The target is a Sel1 repeat family protein from an unclassified Acinetobacter.

Target sequence: MNFRLYFLPLVIVFFLSSCSSSSSEPLILSEQQEKNILNEYKGLLEKKKYEKAYKKLLTLENVNNISSYAKNELGNFYENGIYVDKNLDSALKYYAEAGNENYIPAIYNVGRVRLEQGYYTEAASIFKEIENRFLS

Starting nanobody, numbered sequentially along the chain: QVQLVESGGGLVQPGGRLRLSCAASGFRFYIYDMQWYRQSPGTERELVAAIDFIEGKTDYGDSVKGRFTISRDNAKTTVYLEMNSLKPEDTATYYCSASNKKSEYWGRGTQVTVSS

Here is the predicted structure of the unmutated complex.
């Protein structure tokens, strides 16, 4: 199955009454919609429904307030080959995007991937940055 | 406060060598692609060399390929341009840049002049 089959411009309107027409608008969810979607995703993980979980994450990577979490989770799917083929380049891309949003767990994951690749000095520098921010 | 500070420019004779450095601060350098551009008076800026953050893949402008080498040190947050076999045509202001999907940062530039 081609995962692009359901790729649409992610447009979320705060008031979703009927979704029969497509439009290219920013995905802006209410606080309750965000909580419900996140809980649904976590439930899919707990039941090991990885295909559904992956597809859910794709819809969330451009959603306000969830974007960094979703990108970090996508990075984990690619790093470990969950539902998708293992691909460290894709993992780094997703972790970096989340890290650019100042999502610290994703920065730590960049460091871990660099360590796995044998870039020990770079990985150590990344971990030291995180440690220094925590201690200050 | 994002900063990109170029250094290592100067006057050099044809056939000479220079090493440019660009010290970066105020952003997470290790998840940005880095570039060197150059500009002569009356021309548009042109790409000289680029290096990505994922694998360190490099790309070069045709006129400098084989003579210039871009490299990066993520631990020192610095990008380098080794310039060999310099020609008068390489005379320009050299600019360091950093980019990702959201942001693009530029240094102030350093002058390289190749003249006998």
């Amino acid at each position: 199955m081609n995962f692009r089959l359901y790729f649409l411009p992610l447009v979320i309107v705060f008031f979703l009454s009927s979704c029969s027409s497509s439009s290219s608008e920013p995905l802006i969810l209410s606080e309750q919609q965000e909580k419900n979607i996140l809980n649904e995703y976590k439930g899919l993980l707990e039941k090991k429904k990885y295909e559904k979980a992956y597809k859910k994450l794709l819809t969330l990577e451009n959603v306000n307030n969830i974007s960094s979490y979703a990108k970090n989770e996508l990075g984990n799917f690619y790093e470990n080959g969950i539902y998708v083929d293992k691909n460290l380049d894709s993992a780094l891309k997703y972790y970096a995007e989340a890290g650019n949003e100042n999502y610290i767990p994703a920065i730590y994951n960049v460091g871990r991937v660099r360590l796995e690749q044998g870039y020990y000095t770079e990985a150590a520098s990344i971990f030291k940055e995180i440690e220094n921010r925590f201690l200050s | 406060q994002v900063q990109l500070v170029e250094s290592g420019g100067g006057l050099v004779q044809p056939g000479g060598r220079l090493r440019l450095s660009c010290a970066a601060s105020g952003f997470r350098f290790y998840i940005y692609d880095m570039q060197w551009y150059r500009q002569s008076p009356g021309t548009e800026r042109e790409l000289v060399a680029a290096i990505d953050f994922i694998e360190g893949k490099t790309d070069y402008g045709d006129s400098v390929k084989g003579r210039f080498t871009i490299s990066r040190d993520n631990a020192k947050t610095t990008v380098y341009l080794e310039m060999n076999s310099l020609k008068p045509e390489d005379t320009a202001t050299y600019y360091c840049s950093a980019s990702n999907k959201k942001s693009e940062y530029w240094g102030r530039g350093t002058q390289v002049t190749v003249s006998s």

Every structure and outcome here came from computational prediction, and none was measured in a laboratory.

## Mutant 1: I31L

The CDR1 edit I31L was predicted to improve binding. The starting nanobody could not be placed reliably on the target, whereas the mutant docked with L31 against the target's A96, G99, N100 and V110. Leucine and isoleucine are about equally large and hydrophobic, so the difference probably lay in shape, with leucine branching farther from the backbone. The edit was kept.

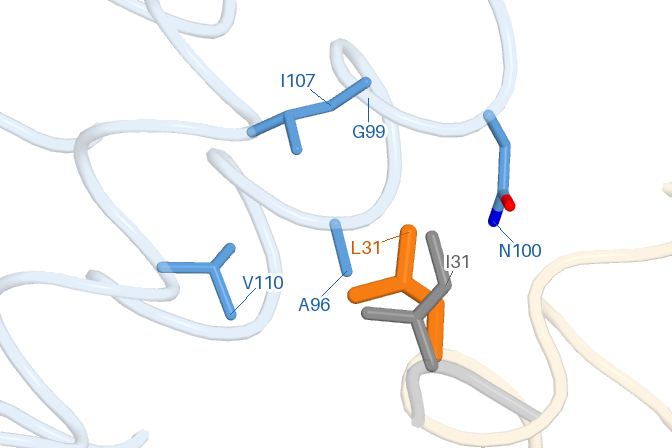
I31L near the target's A96, G99, N100, I107 and V110, with the old side chain in gray, the new one in orange and target residues in blue. Only one of the repeated predictions is pictured each time, with dashes for its possible hydrogen bonds; the text follows the consensus of the predictions, so the two can differ.

## Mutant 2: E55R

With E55R in CDR2, predicted affinity rose sharply. The glutamate had sat close to the target's D89, one negative charge beside another. In a shifted pose, the arginine lay against D89 and formed a salt bridge with it. Turning repulsion into attraction was the likely source of the gain, and R55 was carried forward.

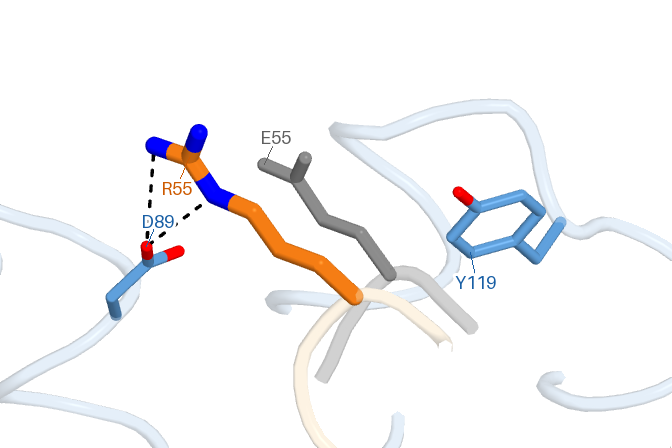
E55R with the target's D89 and Y119.

## Mutant 3: Y32W and E104L

Y32W in CDR1 and E104L in CDR3 together had a positive predicted effect. Y32 had only grazed the target's N100, while the larger tryptophan rested against it and made a hydrogen bond. Binder position 104 had no lasting contact as either residue, and the binder's R28 lost its packing against the target's E129. The contacts pointed toward W32, but neither edit was tested alone. Both joined I31L and E55R in the best design so far.

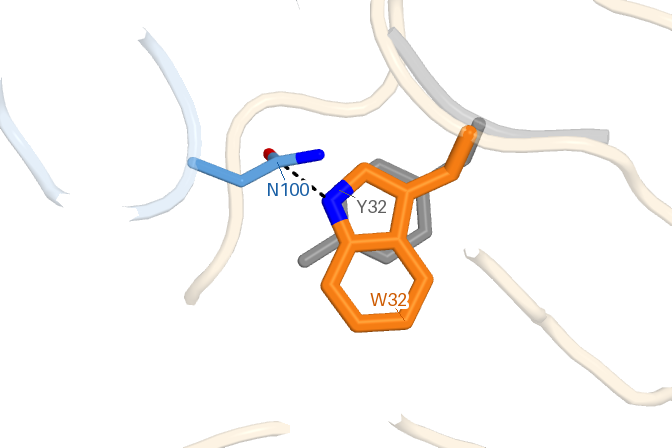
Y32W beside the target's N100.

## Mutant 4: K57S

K57S in CDR2 left predicted affinity about the same. The pose moved, but neither lysine nor serine engaged the target consistently, so the lost charge apparently mattered little. The edit was not kept.

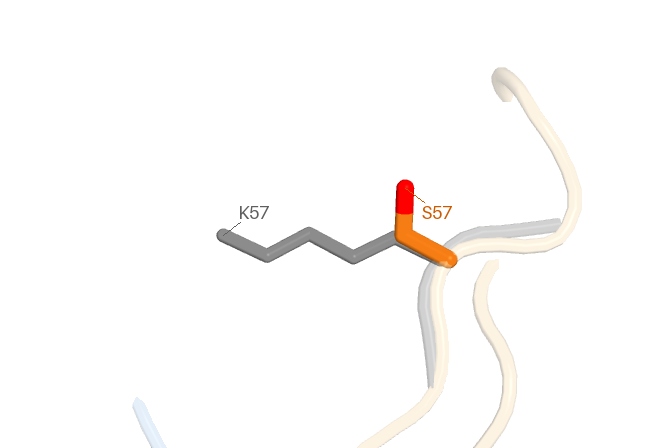
K57S, with the old binder overlaid on the new pose and no target residue near enough to draw.

## Mutant 5: N100R

The nanobody carrying N100R in CDR3 was predicted to bind much worse. Its own N100 had only brushed the target's N100. The arginine packed against that residue and formed a salt bridge with the target's E97, but the pose shifted, and the binder's K102 lost both its salt bridge to E101 and its unfavorable closeness to K71. The long side chain may have reached E97, already paired with the binder's K101, at the expense of the surrounding fit. The binder's N100 was retained.

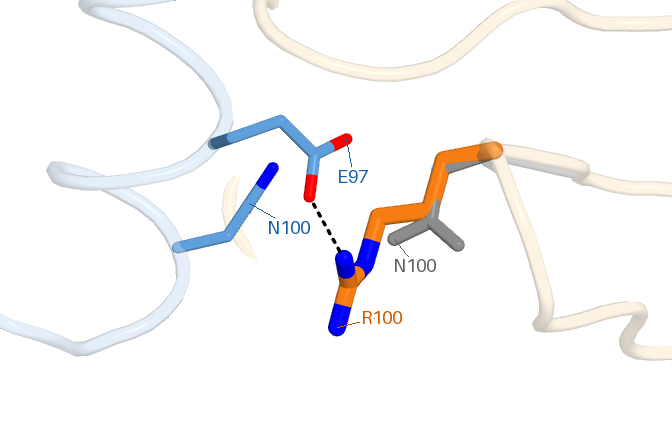
The binder's N100R with the target's E97 and N100, the old binder overlaid on the new pose.

## Mutant 6: F53L

F53L in CDR2 was expected to reduce affinity. Leucine preserved the backbone hydrogen bond to the target's R114 but lacked the ring's contact with A96. As the pose changed, the binder's I54 lost its own backbone bond to R114, and R55 left D89 for the target's Y119. New contacts, from the binder's D52 to K93 and from R28 to E129, did not compensate. The ring seemed to help seat the whole loop, and F53 stayed.

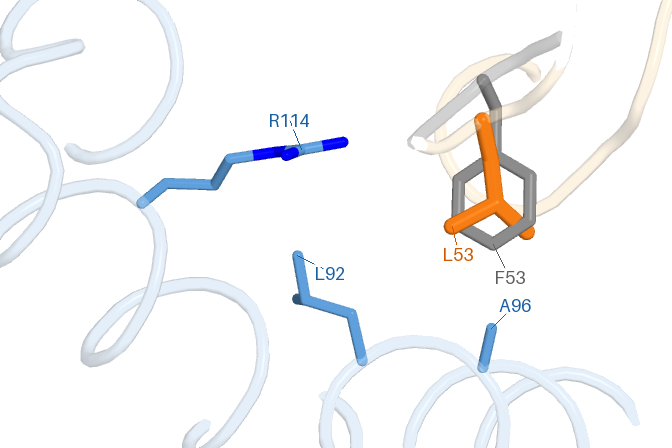
F53L among the target's L92, A96 and R114.

## Mutant 7: G56N and S103N

Combining G56N in CDR2 with S103N in CDR3 had an essentially neutral predicted effect. Although the pose shifted, neither position held on to the target before or after, leaving the new amides without a partner across the interface. Neither edit was adopted.

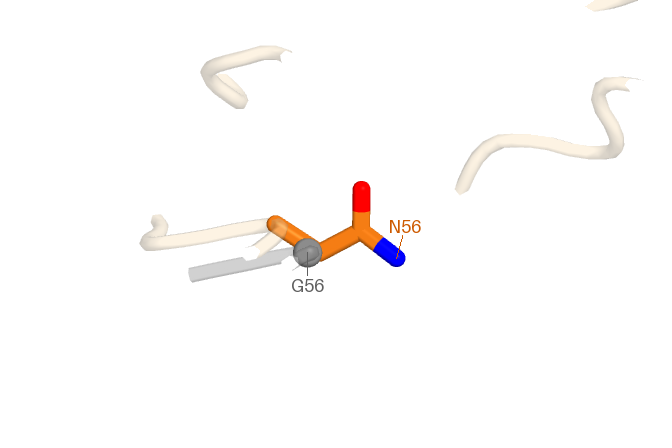
G56N, with no target residue close enough to show.

## Mutant 8: G56N and K57S

The CDR2 pair G56N and K57S was level with the best design so far by the score. Both positions directly followed R55, yet neither the old nor the new residues made persistent target contacts. The pair was set aside.

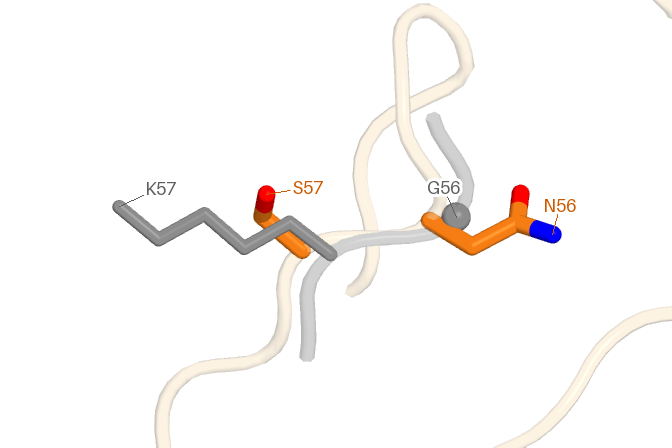
G56N and K57S, with no target residue within drawing range.

## Mutant 9: Y30W and L31S

Predicted affinity fell steeply with Y30W and L31S in CDR1. Y30 had leaned on the target's I126 and hydrogen bonded to E129. Tryptophan spread across I107, V110, E122 and I126 but gave up that bond. Serine replaced the nonpolar packing of L31 with a hydrogen bond to the target's N100, while W32 lost its bond to the same residue. The pose moved, and the binder's R28 traded packing on I107 for E129. Losing the leucine was a plausible cause, though this mutant could not separate the edits. Both were dropped.

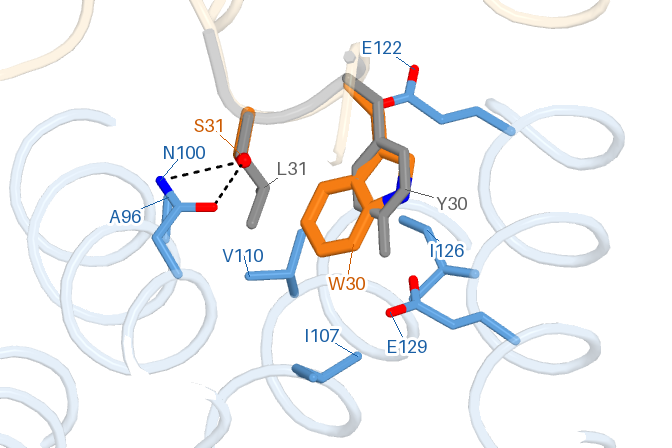
Y30W and L31S with the target's A96, N100, I107, V110, E122, I126 and E129.

## Mutant 10: G56N

On its own, G56N made no appreciable difference to predicted affinity. As in the paired mutants, neither glycine nor asparagine settled against the target. The loop evidently tolerated a side chain here without profiting from it, and G56 remained.

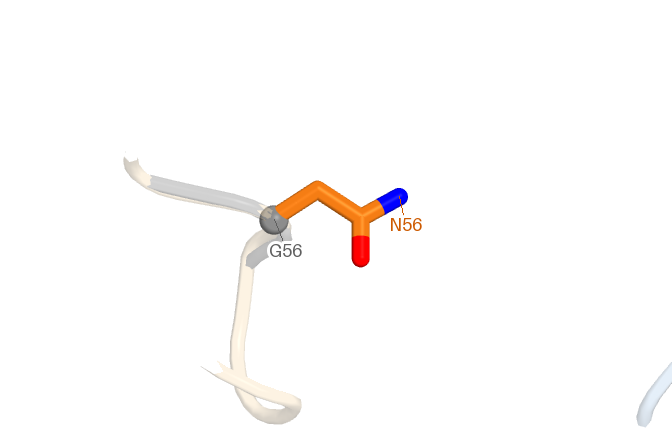
G56N, with the old binder overlaid on the new pose and no target residue nearby to draw.

## Mutant 11: L31Y

L31Y had a strongly negative predicted effect. Where leucine had nestled against the target's A96, G99, N100 and V110, the tyrosine mutant had no dependable binding arrangement at all. The rigid ring may have been too bulky for the site, though such an uncertain structure could not establish that. The edit was discarded.

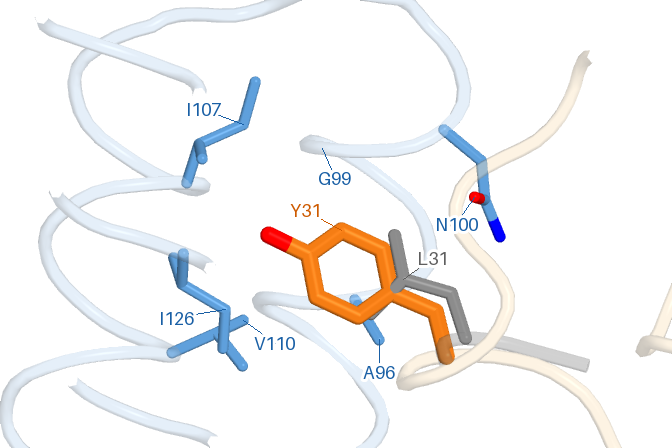
L31Y with the target's A96, G99, N100, I107, V110 and I126.

## Mutant 12: L31N

The L31N mutant was far inferior by the score. Asparagine still touched the target's A96 and N100, and hydrogen bonded to the latter, but lost G99 and V110. The binder's Y30 picked up V110, while W32 lost its hydrogen bond to N100. Because asparagine roughly resembles leucine in outline, the result suggested that the site needed a nonpolar surface as well as the shape. L31 stayed.

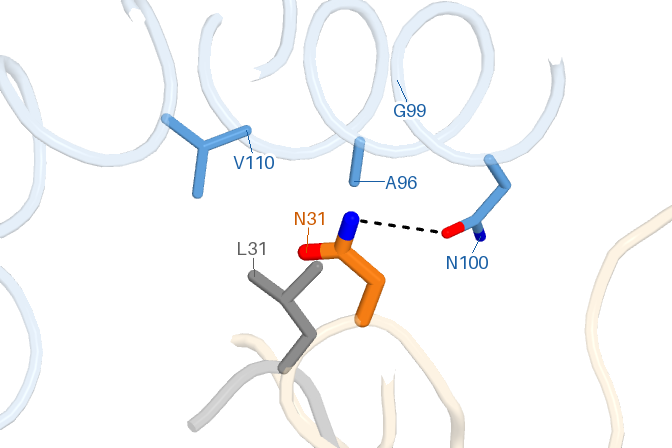
L31N against the target's A96, G99, N100 and V110.

## Mutant 13: M34L and G56N

With M34L in CDR1 and G56N in CDR2, the nanobody was predicted to bind about as well as before. Neither position had a stable target contact in either form. Residue 34 usually faces into the nanobody core, where this conservative swap would do little to the interface. Neither edit was carried forward.

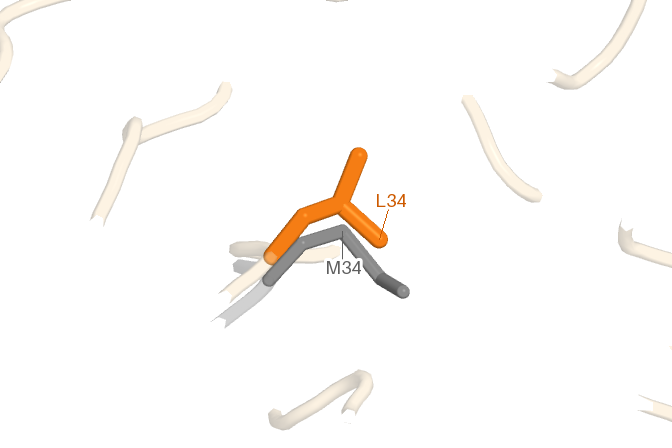
M34L, with no target residue close enough to appear.

## Mutant 14: R28T and K102Y

R28T in CDR1 together with K102Y in CDR3 was expected to reduce affinity greatly. R28 had hydrogen bonded to the target's N102 and the backbone of G99, lain against I107 and formed a salt bridge with E129, albeit near the positive R133. The short threonine only skimmed the target's N100 and R133. At binder position 102, tyrosine replaced the repulsion from K71 with a hydrogen bond but sacrificed the salt bridge to E101. The pose also shifted. Losing the R28 network looked the more costly change, but neither edit was isolated, and neither was kept.

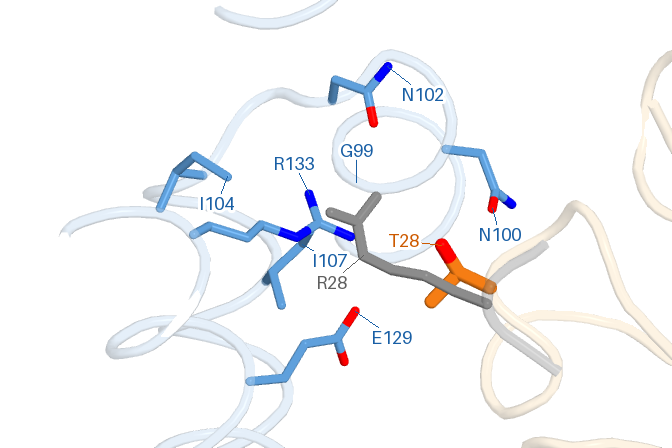
R28T with the target's G99, N100, N102, I104, I107, E129 and R133.

## Mutant 15: I54V and R55E

The CDR2 edits I54V and R55E brought a large fall in predicted affinity. Valine maintained the isoleucine's contacts with the target's D89, L92 and K93 and its backbone bond to R114. Glutamate lost the salt bridge and made only glancing contact with D89 and Q117. In the altered pose, the binder's F53 gained packing against L92 and K93. Given mutant 2, the charge reversal was the likelier cause, although a cost from valine could not be excluded. Both edits were dropped.

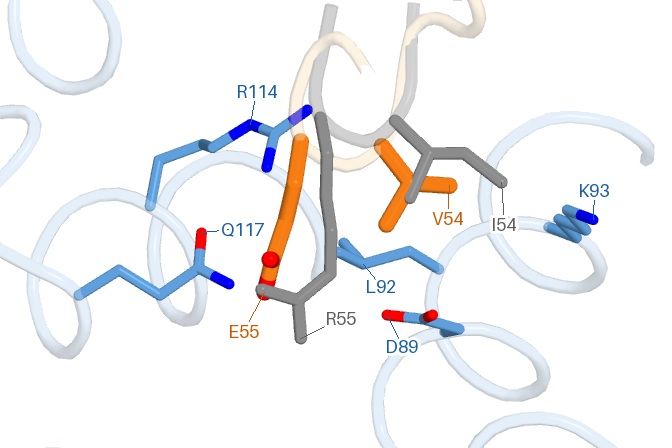
I54V and R55E with the target's D89, L92, K93, R114 and Q117.

## Mutant 16: R55Q

The R55Q mutant was predicted to bind worse. Glutamine still lay against the target's D89, but offered a neutral hydrogen bond in place of the salt bridge. With the glutamate results, this suggested that removing the repulsion was only part of the benefit of R55 and that its positive charge also counted. Arginine was retained.

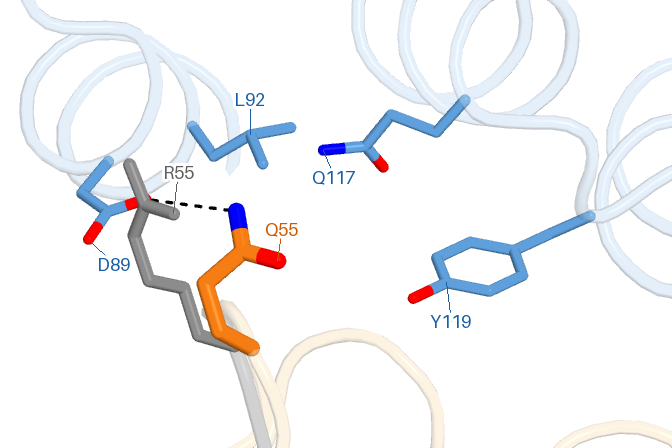
R55Q with the target's D89, L92, Q117 and Y119, the old binder overlaid on the new pose.

## Mutant 17: L31A

For L31A, the predicted effect was heavily negative. The methyl group scarcely reached the target's A96 and N100 and lost G99 and V110 altogether. The pose shifted, bringing the binder's R28 against E129, Y30 against V110 and framework residue N74 against E122, without making up the loss. Alanine was nonpolar but apparently too small to fill the site, so L31 remained.

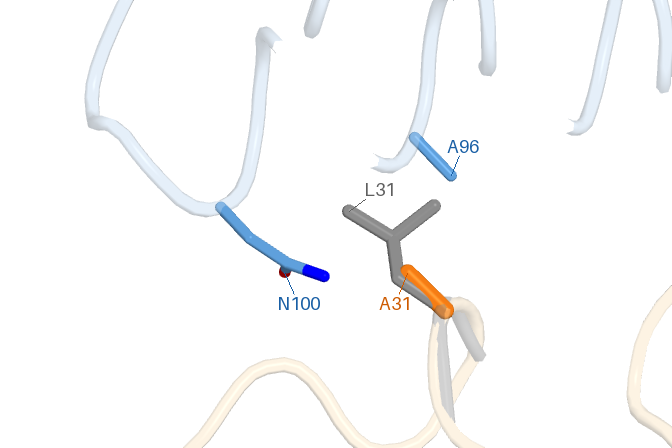
L31A with the target's A96 and N100, the old binder overlaid on the new pose.

## Mutant 18: K102R

Predicted affinity held roughly steady with K102R in CDR3. Lysine had formed a salt bridge with the target's E101 while sitting near the positive K71. Arginine had neither interaction and only lightly touched E101, so the lost attraction and relieved repulsion may have canceled. The edit was not adopted.

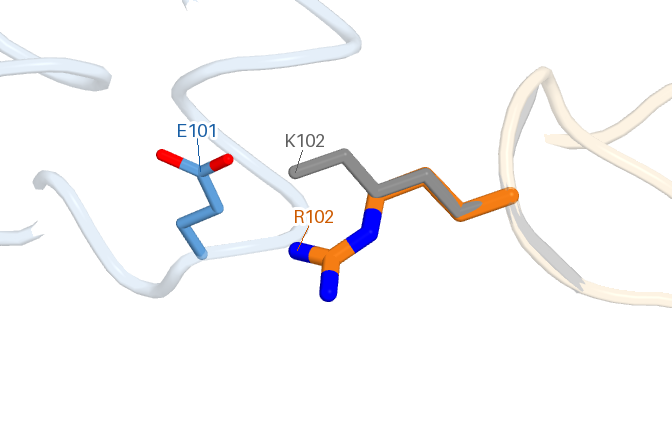
K102R beside the target's E101, with the old binder overlaid on the new pose.

## The best design and what the target favored

The best design overall was mutant 3, carrying I31L, Y32W, E55R and E104L. It was predicted to bind far better than the starting nanobody, with moderate confidence in the modelled interface.

Final sequence: QVQLVESGGGLVQPGGRLRLSCAASGFRFYLWDMQWYRQSPGTERELVAAIDFIRGKTDYGDSVKGRFTISRDNAKTTVYLEMNSLKPEDTATYYCSASNKKSLYWGRGTQVTVSS

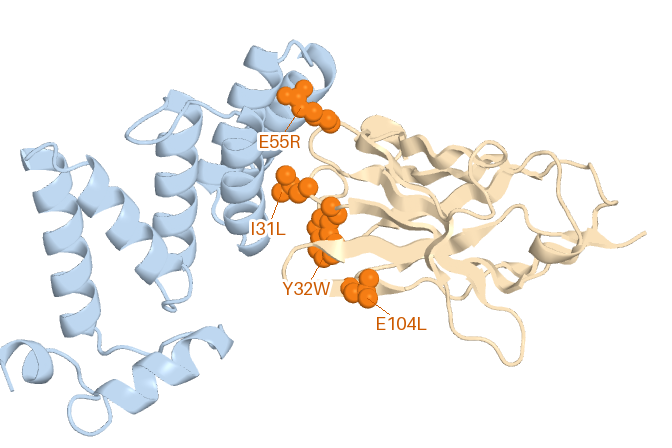
The final complex, with the target in pale blue, the binder in pale orange and the side chains that differ from the start as orange spheres.

On this largely helical surface, the predictions most clearly favored leucine at binder position 31, against the target's A96, G99, N100 and V110, and a positive charge at position 55, facing D89. In CDR2 they also preferred an aromatic ring at 53 over leucine, beside a hydrophobic I54, with both backbones bonding to the target's R114.

The other CDR1 contacts were tested only in paired edits. The favored design had a long, positive R28 reaching the target's E129, a Y30 hydrogen bonding to the same glutamate, and W32 against the target's N100. In CDR3, K101, which was never varied, and K102 paired with the target's E97 and E101, although arginine did about as well at 102. The edits tried at binder positions 34, 56, 57 and 103 offered no predicted gain.

The predictions argued against small, polar, aromatic or beta-branched replacements for L31, an acidic or neutral residue at 55, and arginine at binder position 100. Here, a new hydrogen bond or salt bridge tended not to pay when it came at the cost of existing packing or a neighbor's contacts.